A glutamate on a helix near the C-terminus of a bacterial host attachment protein marks the site considered here, because the heavy and light chains of an antibody Fv meet over it. All structures and outcomes that follow are computed, and none is measured in an assay.

The target sequence is: MIWVVNSNSIVCRIHEFYKKGAKLTLVKELQHPENKLKSGDLTADRPGHYQSSHAARGSYSQPSDPKEIKIDNFYREIAKDLDQERCKQSYDELIIIAPPHLNGLLFQHLDKHVKDLVINNIKKDLVHLPDHELIQFLATHAQFHTEI

The starting Fv, numbered sequentially along each chain, is: VH: QVQLVQSGAEVKKPGSSVKVSCKASGGTFNLGMISWVRQAPGQGLEWMGWIIPLFDTPNYAQKFQGRVIITADESSNTAYMELNSLKSEDTAVYYCAKTGWSEDEEDNSVTAVGLDIWGQGTMVTVSS VL: DIVLTQTPLSLPVSLGDQASISCRSSQSLLLSDGNTYLHWYLQKPGQSPKLLIYKASNRFSGVPDRFSGSGSGTDFTLKISRVEAEDLGVYFCSQEVDLETRTFGAGTKLELK

Modelled complex:
Amino acid sequence: MIWVVNSNSIVCRIHEFYKKGAKLTLVKELQHPENKLKSGDLTADRPGHYQSSHAARGSYSQPSDPKEIKIDNFYREIAKDLDQERCKQSYDELIIIAPPHLNGLLFQHLDKHVKDLVINNIKKDLVHLPDHELIQFLATHAQFHTEI
Amino acid sequence: QVQLVQSGAEVKKPGSSVKVSCKASGGTFNLGMISWVRQAPGQGLEWMGWIIPLFDTPNYAQKFQGRVIITADESSNTAYMELNSLKSEDTAVYYCAKTGWSEDEEDNSVTAVGLDIWGQGTMVTVSS
Amino acid sequence: DIVLTQTPLSLPVSLGDQASISCRSSQSLLLSDGNTYLHWYLQKPGQSPKLLIYKASNRFSGVPDRFSGSGSGTDFTLKISRVEAEDLGVYFCSQEVDLETRTFGAGTKLELK
């Protein structure tokens, strides 16, 4: 069974993918909508306004960006779920779809045995594609090994 | 640039069959989804079916079910459409086409843009 | 099947005119991703169709600014701000809300008066 893990910072959808018939079946969805950022809270219309790189406050330890902590926790949760489902033998092969930096976060948290089952690693944001476009994308850009 | 090059025009008798080829060139990795569309003289466009060659998964419009066979050969980047039991109303130009993609490099999002690449068309004339 | 009804079927113009072509769908083409799955194609005489507008309002690469698409749900419009000779031909709307079938409108012929 091939699982397609399609995620960004706010949602992870896991589908079973059936090559015969070119079908996707949603089996799980994990959501963290609080990570949805609006670049334009429309208050950002001031030219040249940006955070200074010298915002350090001496030597005391600042917490990491709370948004980045929540995203990292989300991806830790995804990685934990994939390992639990591997142990249950829910899938034999994985296709991972996540934007580049989130892809890196996921792989930092993945168990080695889960990583060994990844057959495609697609560094794109595809969560907004309907299933029929996701299938077409996989058909165009993914490699599938059938046997040795 | 990907290009779709189709086989040449054909003249057929009623009751016979025709097989039109569609070869992709220009460095495509996979064919993706290849769609087949026809246009009778002076008429609009009519969708016939599609194939995803990598998954060997054809789909046919209901009107053509049982008469059309859509196949592909990944090793030659070529799709085929065969139409059987030809009638005079099957006289048309037959097109293949493929889905295009647009990517936003800032957020790495991707979207389909419809049929961005079309073959040149293959005229099939069915006359007695 | 989703029926696409184009009006008018024939649109005579003079060069430099504005042109407006309508496409109406028998059901909504809006999917849960927030996109509307309607595309516009131009077929010049003796040529294959060419993509102009995708997902209701997005100009395809290389399409001049004088073309614009608009609409929502079931009612769609293609506008040409100043018709040029190269714009003459047949315009088709098309929908693709799923893999099973695509539907085309009957076409609108843009021709000189």

The glutamate, target E133, forms a salt bridge with light K55. The light chain also covers target P130 and H132, while heavy CDR-H3 reaches across target K124, D125 and F137. CDR-H1 and CDR-H2 surround the end of the helix at target A139 and T140. Each round mutates the best design so far, called the template.

Following heavy G32L and light L99F in round 1, the complex is predicted to be far less stable. In the template, heavy G32 grazes target A139 and T140, and light L99 rests against target H132 and Q136. Both replacements add bulk and could crowd the helix, but the variant cannot be placed reliably, so no contacts confirm this.

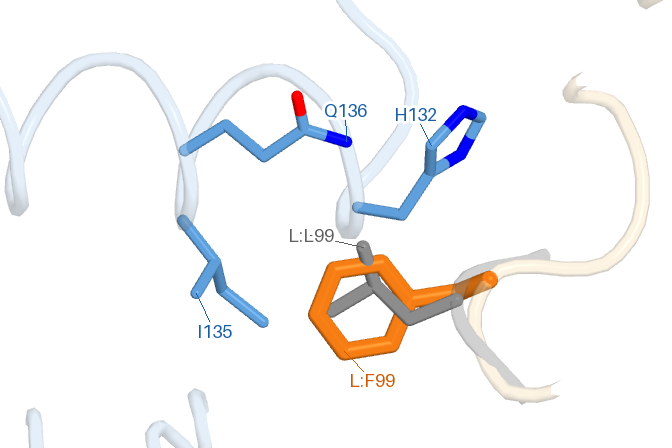
Light L99F is shown with the old side chain in gray, the new one in orange, and target H132, I135 and Q136 in blue. Here and below, any dashes link polar atoms that lie close in one sampled model; some don't hold up in repeat predictions, and the text doesn't count them.

Round 2 introduces heavy N30S with light Y37F and L99T, and the modelled hold on the target loosens. Heavy N30 hydrogen-bonds to the backbone of target T140 and A142, whereas the shorter serine bonds to that of A139. Light F37 loses target P130, and light T99 loses target Q136. With losses on both chains, no single mutation can be blamed.

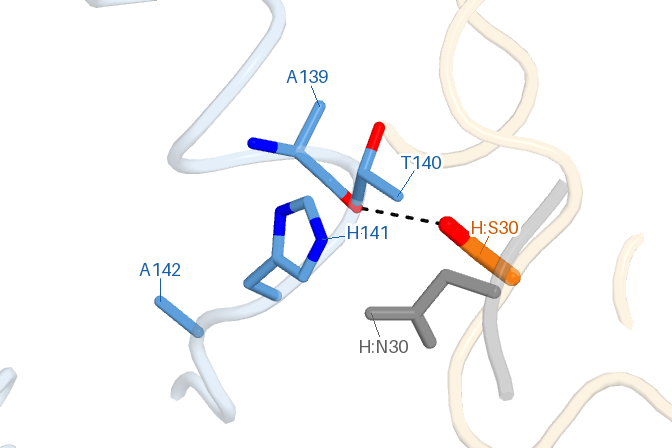
Heavy N30S is shown beside target A139 to A142.

With heavy N30T and T57S and light V97N on the binder in round 3, predicted binding is about level with the template. Heavy T30 keeps the backbone bond to target T140 and exchanges A142 for A139. Heavy S57 and light N97 make no lasting contact, but light Y37 gains hydrogen bonds to target H132 and E133, which may compensate. The template is retained.

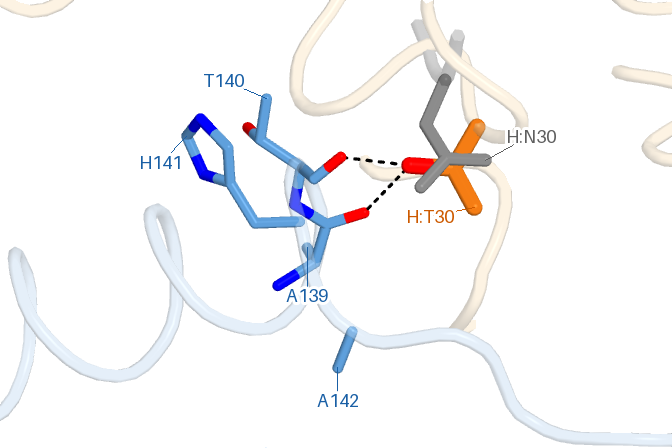
Heavy N30T is shown beside target A139 to A142.

If heavy N108M and light K55R are introduced, as in round 4, binding is expected to weaken. The methionine preserves the contact with target P100 and the backbone pairing with D125, and it also reaches K124. The arginine preserves the salt bridge to target E133. Light L99 loses target Q136, but the contacts otherwise offer little explanation.

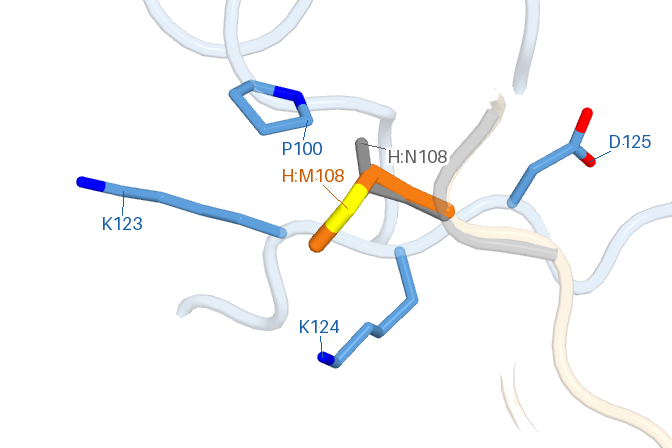
Heavy N108M is shown with target P100, K123, K124 and D125.

Round 5 pairs heavy F55L with heavy N108D, and computed affinity falls sharply. The ring of heavy F55 lies among target F17, K19, A139 and F144. Leucine reaches only target K19 and A22, and nearby heavy T57 loses its packing as well. Since heavy D108 keeps the asparagine's contacts, lost aromatic packing is the likelier cause, although the added charge may contribute.

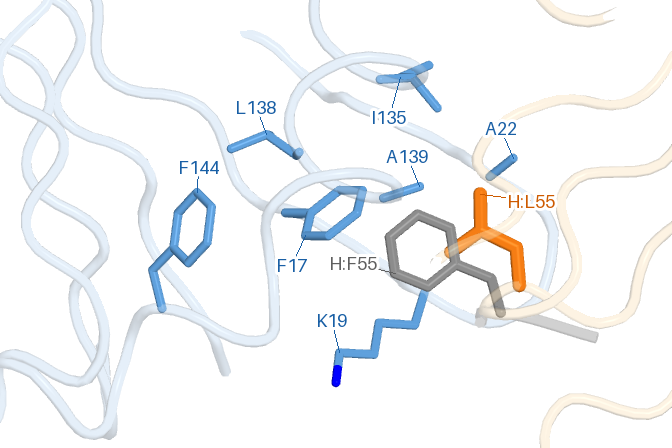
Heavy F55L is shown among target residues including F17, K19, A22, A139 and F144.

The round 6 variant, heavy N30E with light L31I, shows much poorer predicted binding. A glutamate side chain cannot donate hydrogen bonds to the backbone of target T140 and A142 as asparagine can, and isoleucine alters the shape presented to target P130. Either could matter, but there is no dependable bound structure to examine.

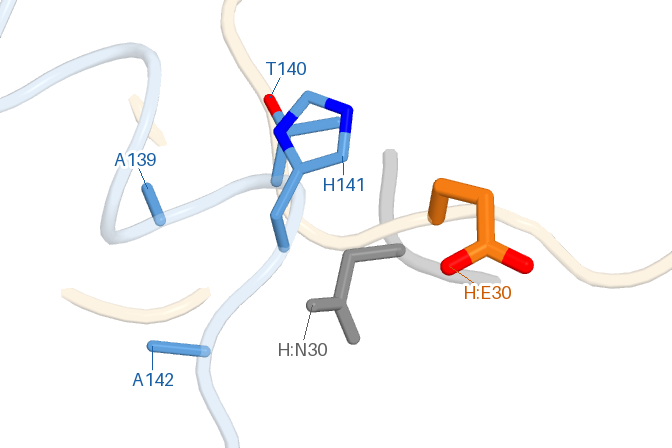
Heavy N30E is shown with target A139 to A142.

Following heavy N30S and light D98F in round 7, the modelled complex is far less stable. Serine again trades the backbone bonds to target T140 and A142 for one to A139. Light D98 only brushes target H132, and phenylalanine finds no steady partner on the target, perhaps leaving a hydrophobic ring exposed. Light Y37 also loses target P130.

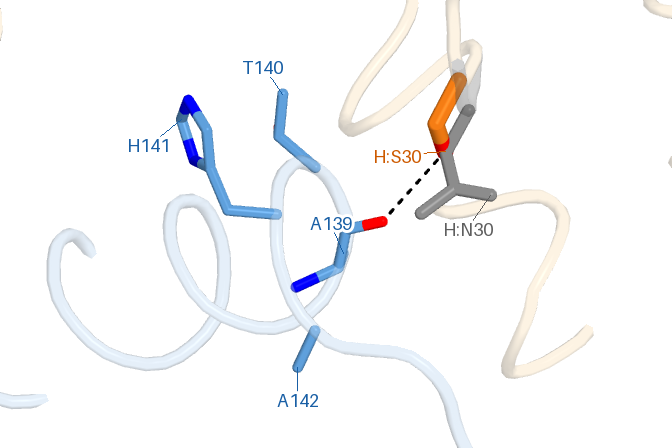
Heavy N30S is drawn next to target A139 to A142.

Round 8 introduces heavy F55S and E103D, and the predicted hold becomes much looser. Serine gives up the pocket formed by target F17 and F144 and merely skims T140 and H141. Heavy D103 lacks the glutamate's salt bridge to target K124. The Fv adopts a different pose, which is consistent with an anchoring role for heavy F55 but makes individual losses hard to assign.

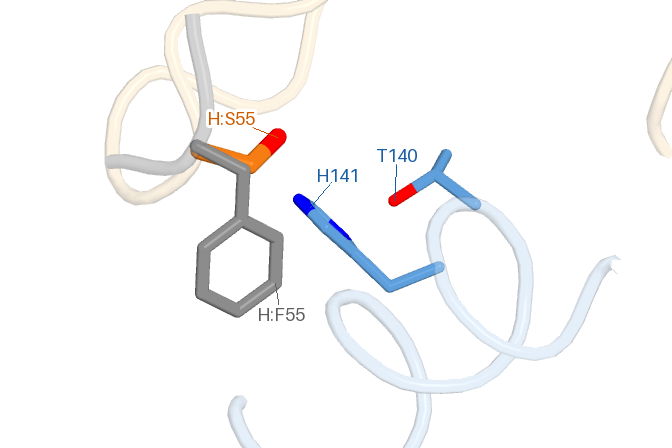
Heavy F55S is shown near target T140 and H141, with the old binder laid onto the new pose.

With heavy N30S and E103D on the binder in round 9, computed binding is down relative to the template. Here heavy D103 keeps the salt bridge to target K124 and loses only the packing against it, so aspartate can span this distance. Heavy S30 once more bonds to target A139. Every variant with this serine lacks the backbone bond to target T140 and fares worse, whereas the threonine variant keeps it and holds level. That bond may therefore matter, though it is never tested alone.

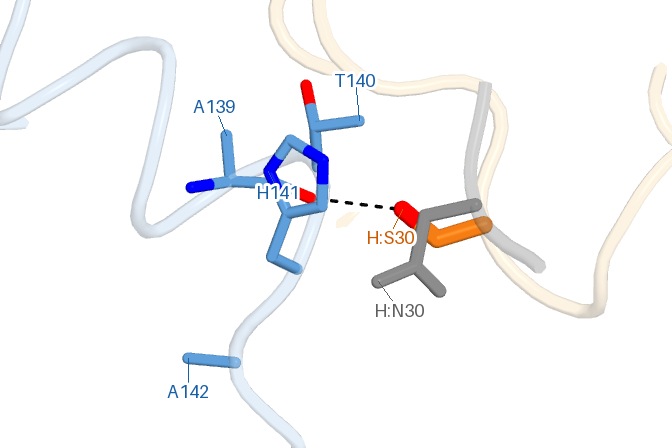
Heavy N30S appears alongside target A139 to A142.

If heavy V110W and A112H are introduced, as in round 10, binding is predicted to weaken. Both larger side chains find new contacts: tryptophan exchanges target L126 for H141, and histidine hydrogen-bonds to target E133. However, heavy N108 loses both target P100 and its backbone pairing with D125, suggesting that the bulk displaces CDR-H3. The starting design remains the template.

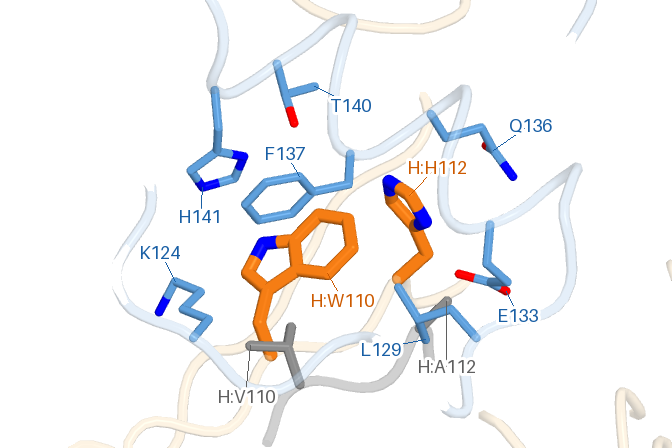
Heavy V110W and A112H are shown with target residues including K124, E133, Q136, F137 and H141.

The round 11 variant, heavy L54N with V110I, shows better predicted binding. Heavy N54 stays against target F144 and adds a hydrogen bond to the backbone of A142, which a leucine side chain cannot make. Heavy I110 keeps target L126 and F137, gives up K124 and gains a backbone hydrogen bond to H128. Heavy F55 now also reaches target L138. An amide plausibly suits the exposed backbone at the helix end, and isoleucine the hydrophobic patch, but their contributions cannot be separated. Both enter the template.

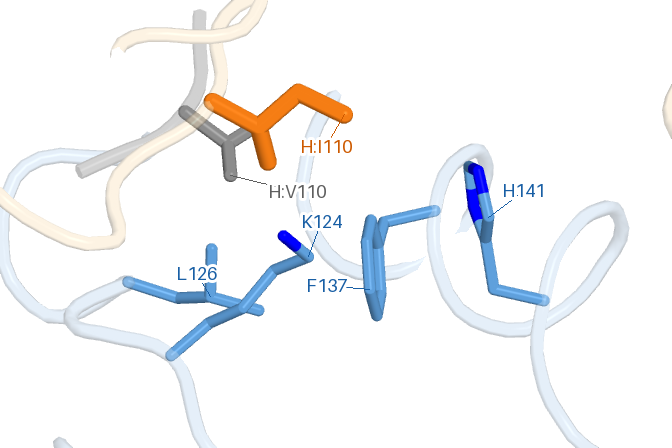
Heavy V110I is shown with target K124, L126, F137 and H141.

Following heavy D107R and light E96D in round 12, the complex is predicted to be more stable. Neither position changes its contacts: heavy R107 remains at the fringe of target D125, and light D96 keeps its backbone bond to target H132. Replacing a negative charge with a positive one near target D125 may help even without a salt bridge. Nearby, heavy S109 gains a bond to that residue's backbone, although heavy E103 loses its salt bridge and heavy I110 loses target L126. Both mutations are carried forward.

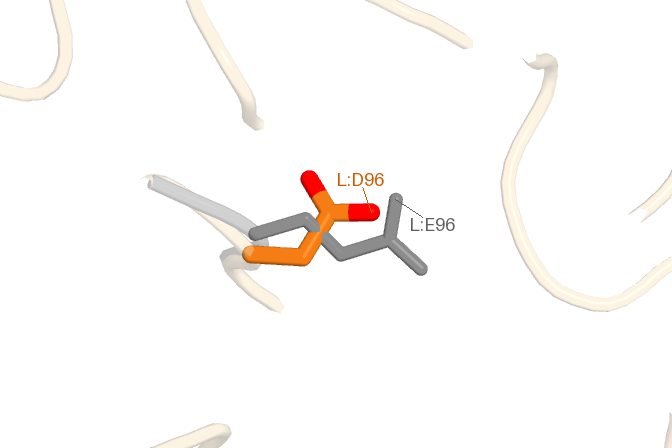
Light E96D is shown with no target residue close enough to be drawn.

Round 13 introduces heavy G32S and W101Y, and the modelled hold is far looser. Heavy W101 lies across target Q136, F137 and H141. Tyrosine bonds to the backbone of target Q136 but leaves F137 and H141, and the new bond may be a poor exchange for ring packing. Heavy S32 also adds a side chain beside target T140, where heavy N30 loses its packing, along with its bond to target A142. Neither mutation is kept.

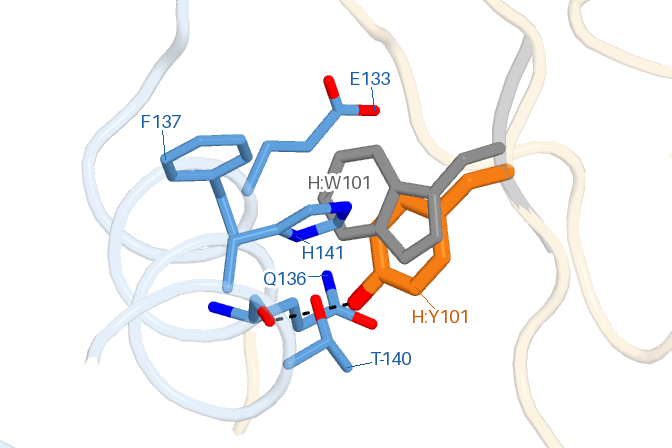
Heavy W101Y is shown with target E133, Q136, F137, T140 and H141.

With heavy P58A and light T36S and D98T on the binder in round 14, predicted binding is up on the template. The first two positions have no lasting target contact before or after, and light T98 only brushes target H132, as the aspartate does. Heavy N54 gains a bond to the backbone of target A139, possibly because removing the proline lets CDR-H2 adjust. The direct contacts do not explain the gain. All three mutations join the template.

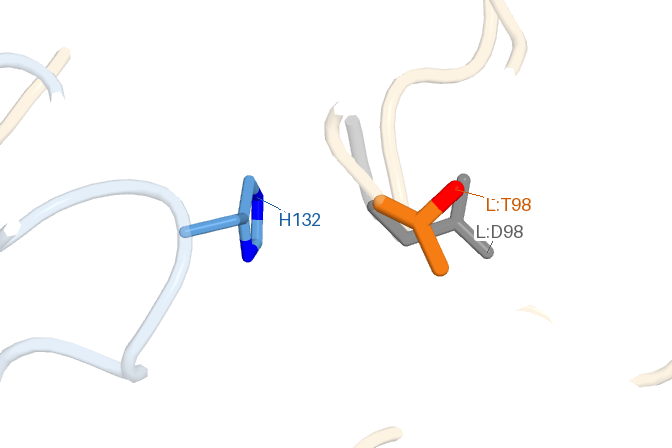
Light D98T is shown near target H132.

If heavy F29I and A112G are introduced, as in round 15, binding is expected to stay about the same. Isoleucine loses the phenylalanine's contact with target Q143, while glycine replaces packing against target E133 with a backbone hydrogen bond. These effects may be small or may cancel, and the template is unchanged.

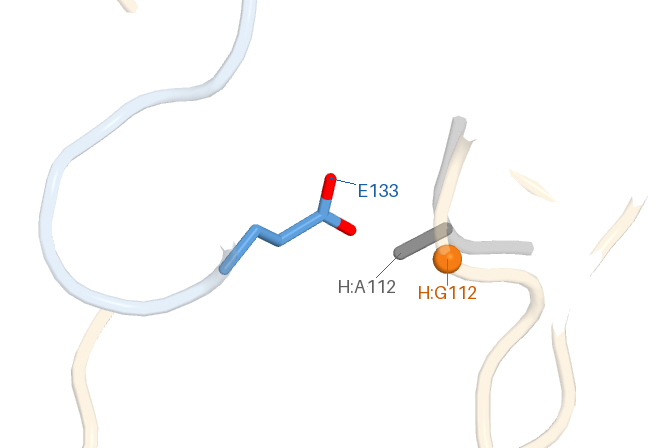
Heavy A112G is shown beside target E133.

The best design is that of round 14, which carries heavy L54N, P58A, D107R and V110I with light T36S, E96D and D98T. Its interface is modelled with confidence, and it is predicted to bind far better than the starting Fv.

Its sequence is: VH: QVQLVQSGAEVKKPGSSVKVSCKASGGTFNLGMISWVRQAPGQGLEWMGWIIPNFDTANYAQKFQGRVIITADESSNTAYMELNSLKSEDTAVYYCAKTGWSEDEERNSITAVGLDIWGQGTMVTVSS VL: DIVLTQTPLSLPVSLGDQASISCRSSQSLLLSDGNSYLHWYLQKPGQSPKLLIYKASNRFSGVPDRFSGSGSGTDFTLKISRVEAEDLGVYFCSQDVTLETRTFGAGTKLELK

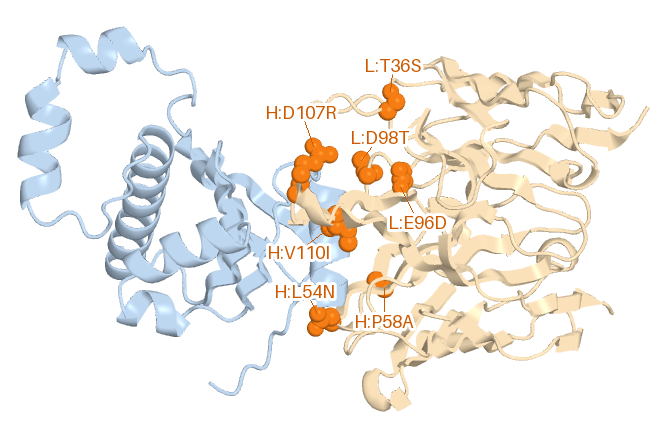
The final complex is shown with the target in pale blue, the binder in pale orange, and side chains that differ from the start as orange spheres.

Because the mutations come in groups, preferences at single positions remain inferences. The predictions favor large aromatic anchors, with heavy F55 between target F17 and F144 and heavy W101 over target Q136 and F137. At the helix end, they favor neutral hydrogen-bond donors facing the target backbone from A139 to A142, supplied by heavy N30 and N54, with threonine apparently tolerated at heavy 30. In CDR-H3, they favor a medium aliphatic side chain at heavy 110, intact backbone pairing between heavy N108 and target D125, and possibly a positive charge at heavy 107. The best design also keeps light K55 paired with target E133, and light Y37 and L99 packed around target H132. The predictions disfavor variants that shrink the aromatic anchors, put serine or glutamate at heavy 30, replace heavy G32, or load heavy 110 and 112 with bulky rings.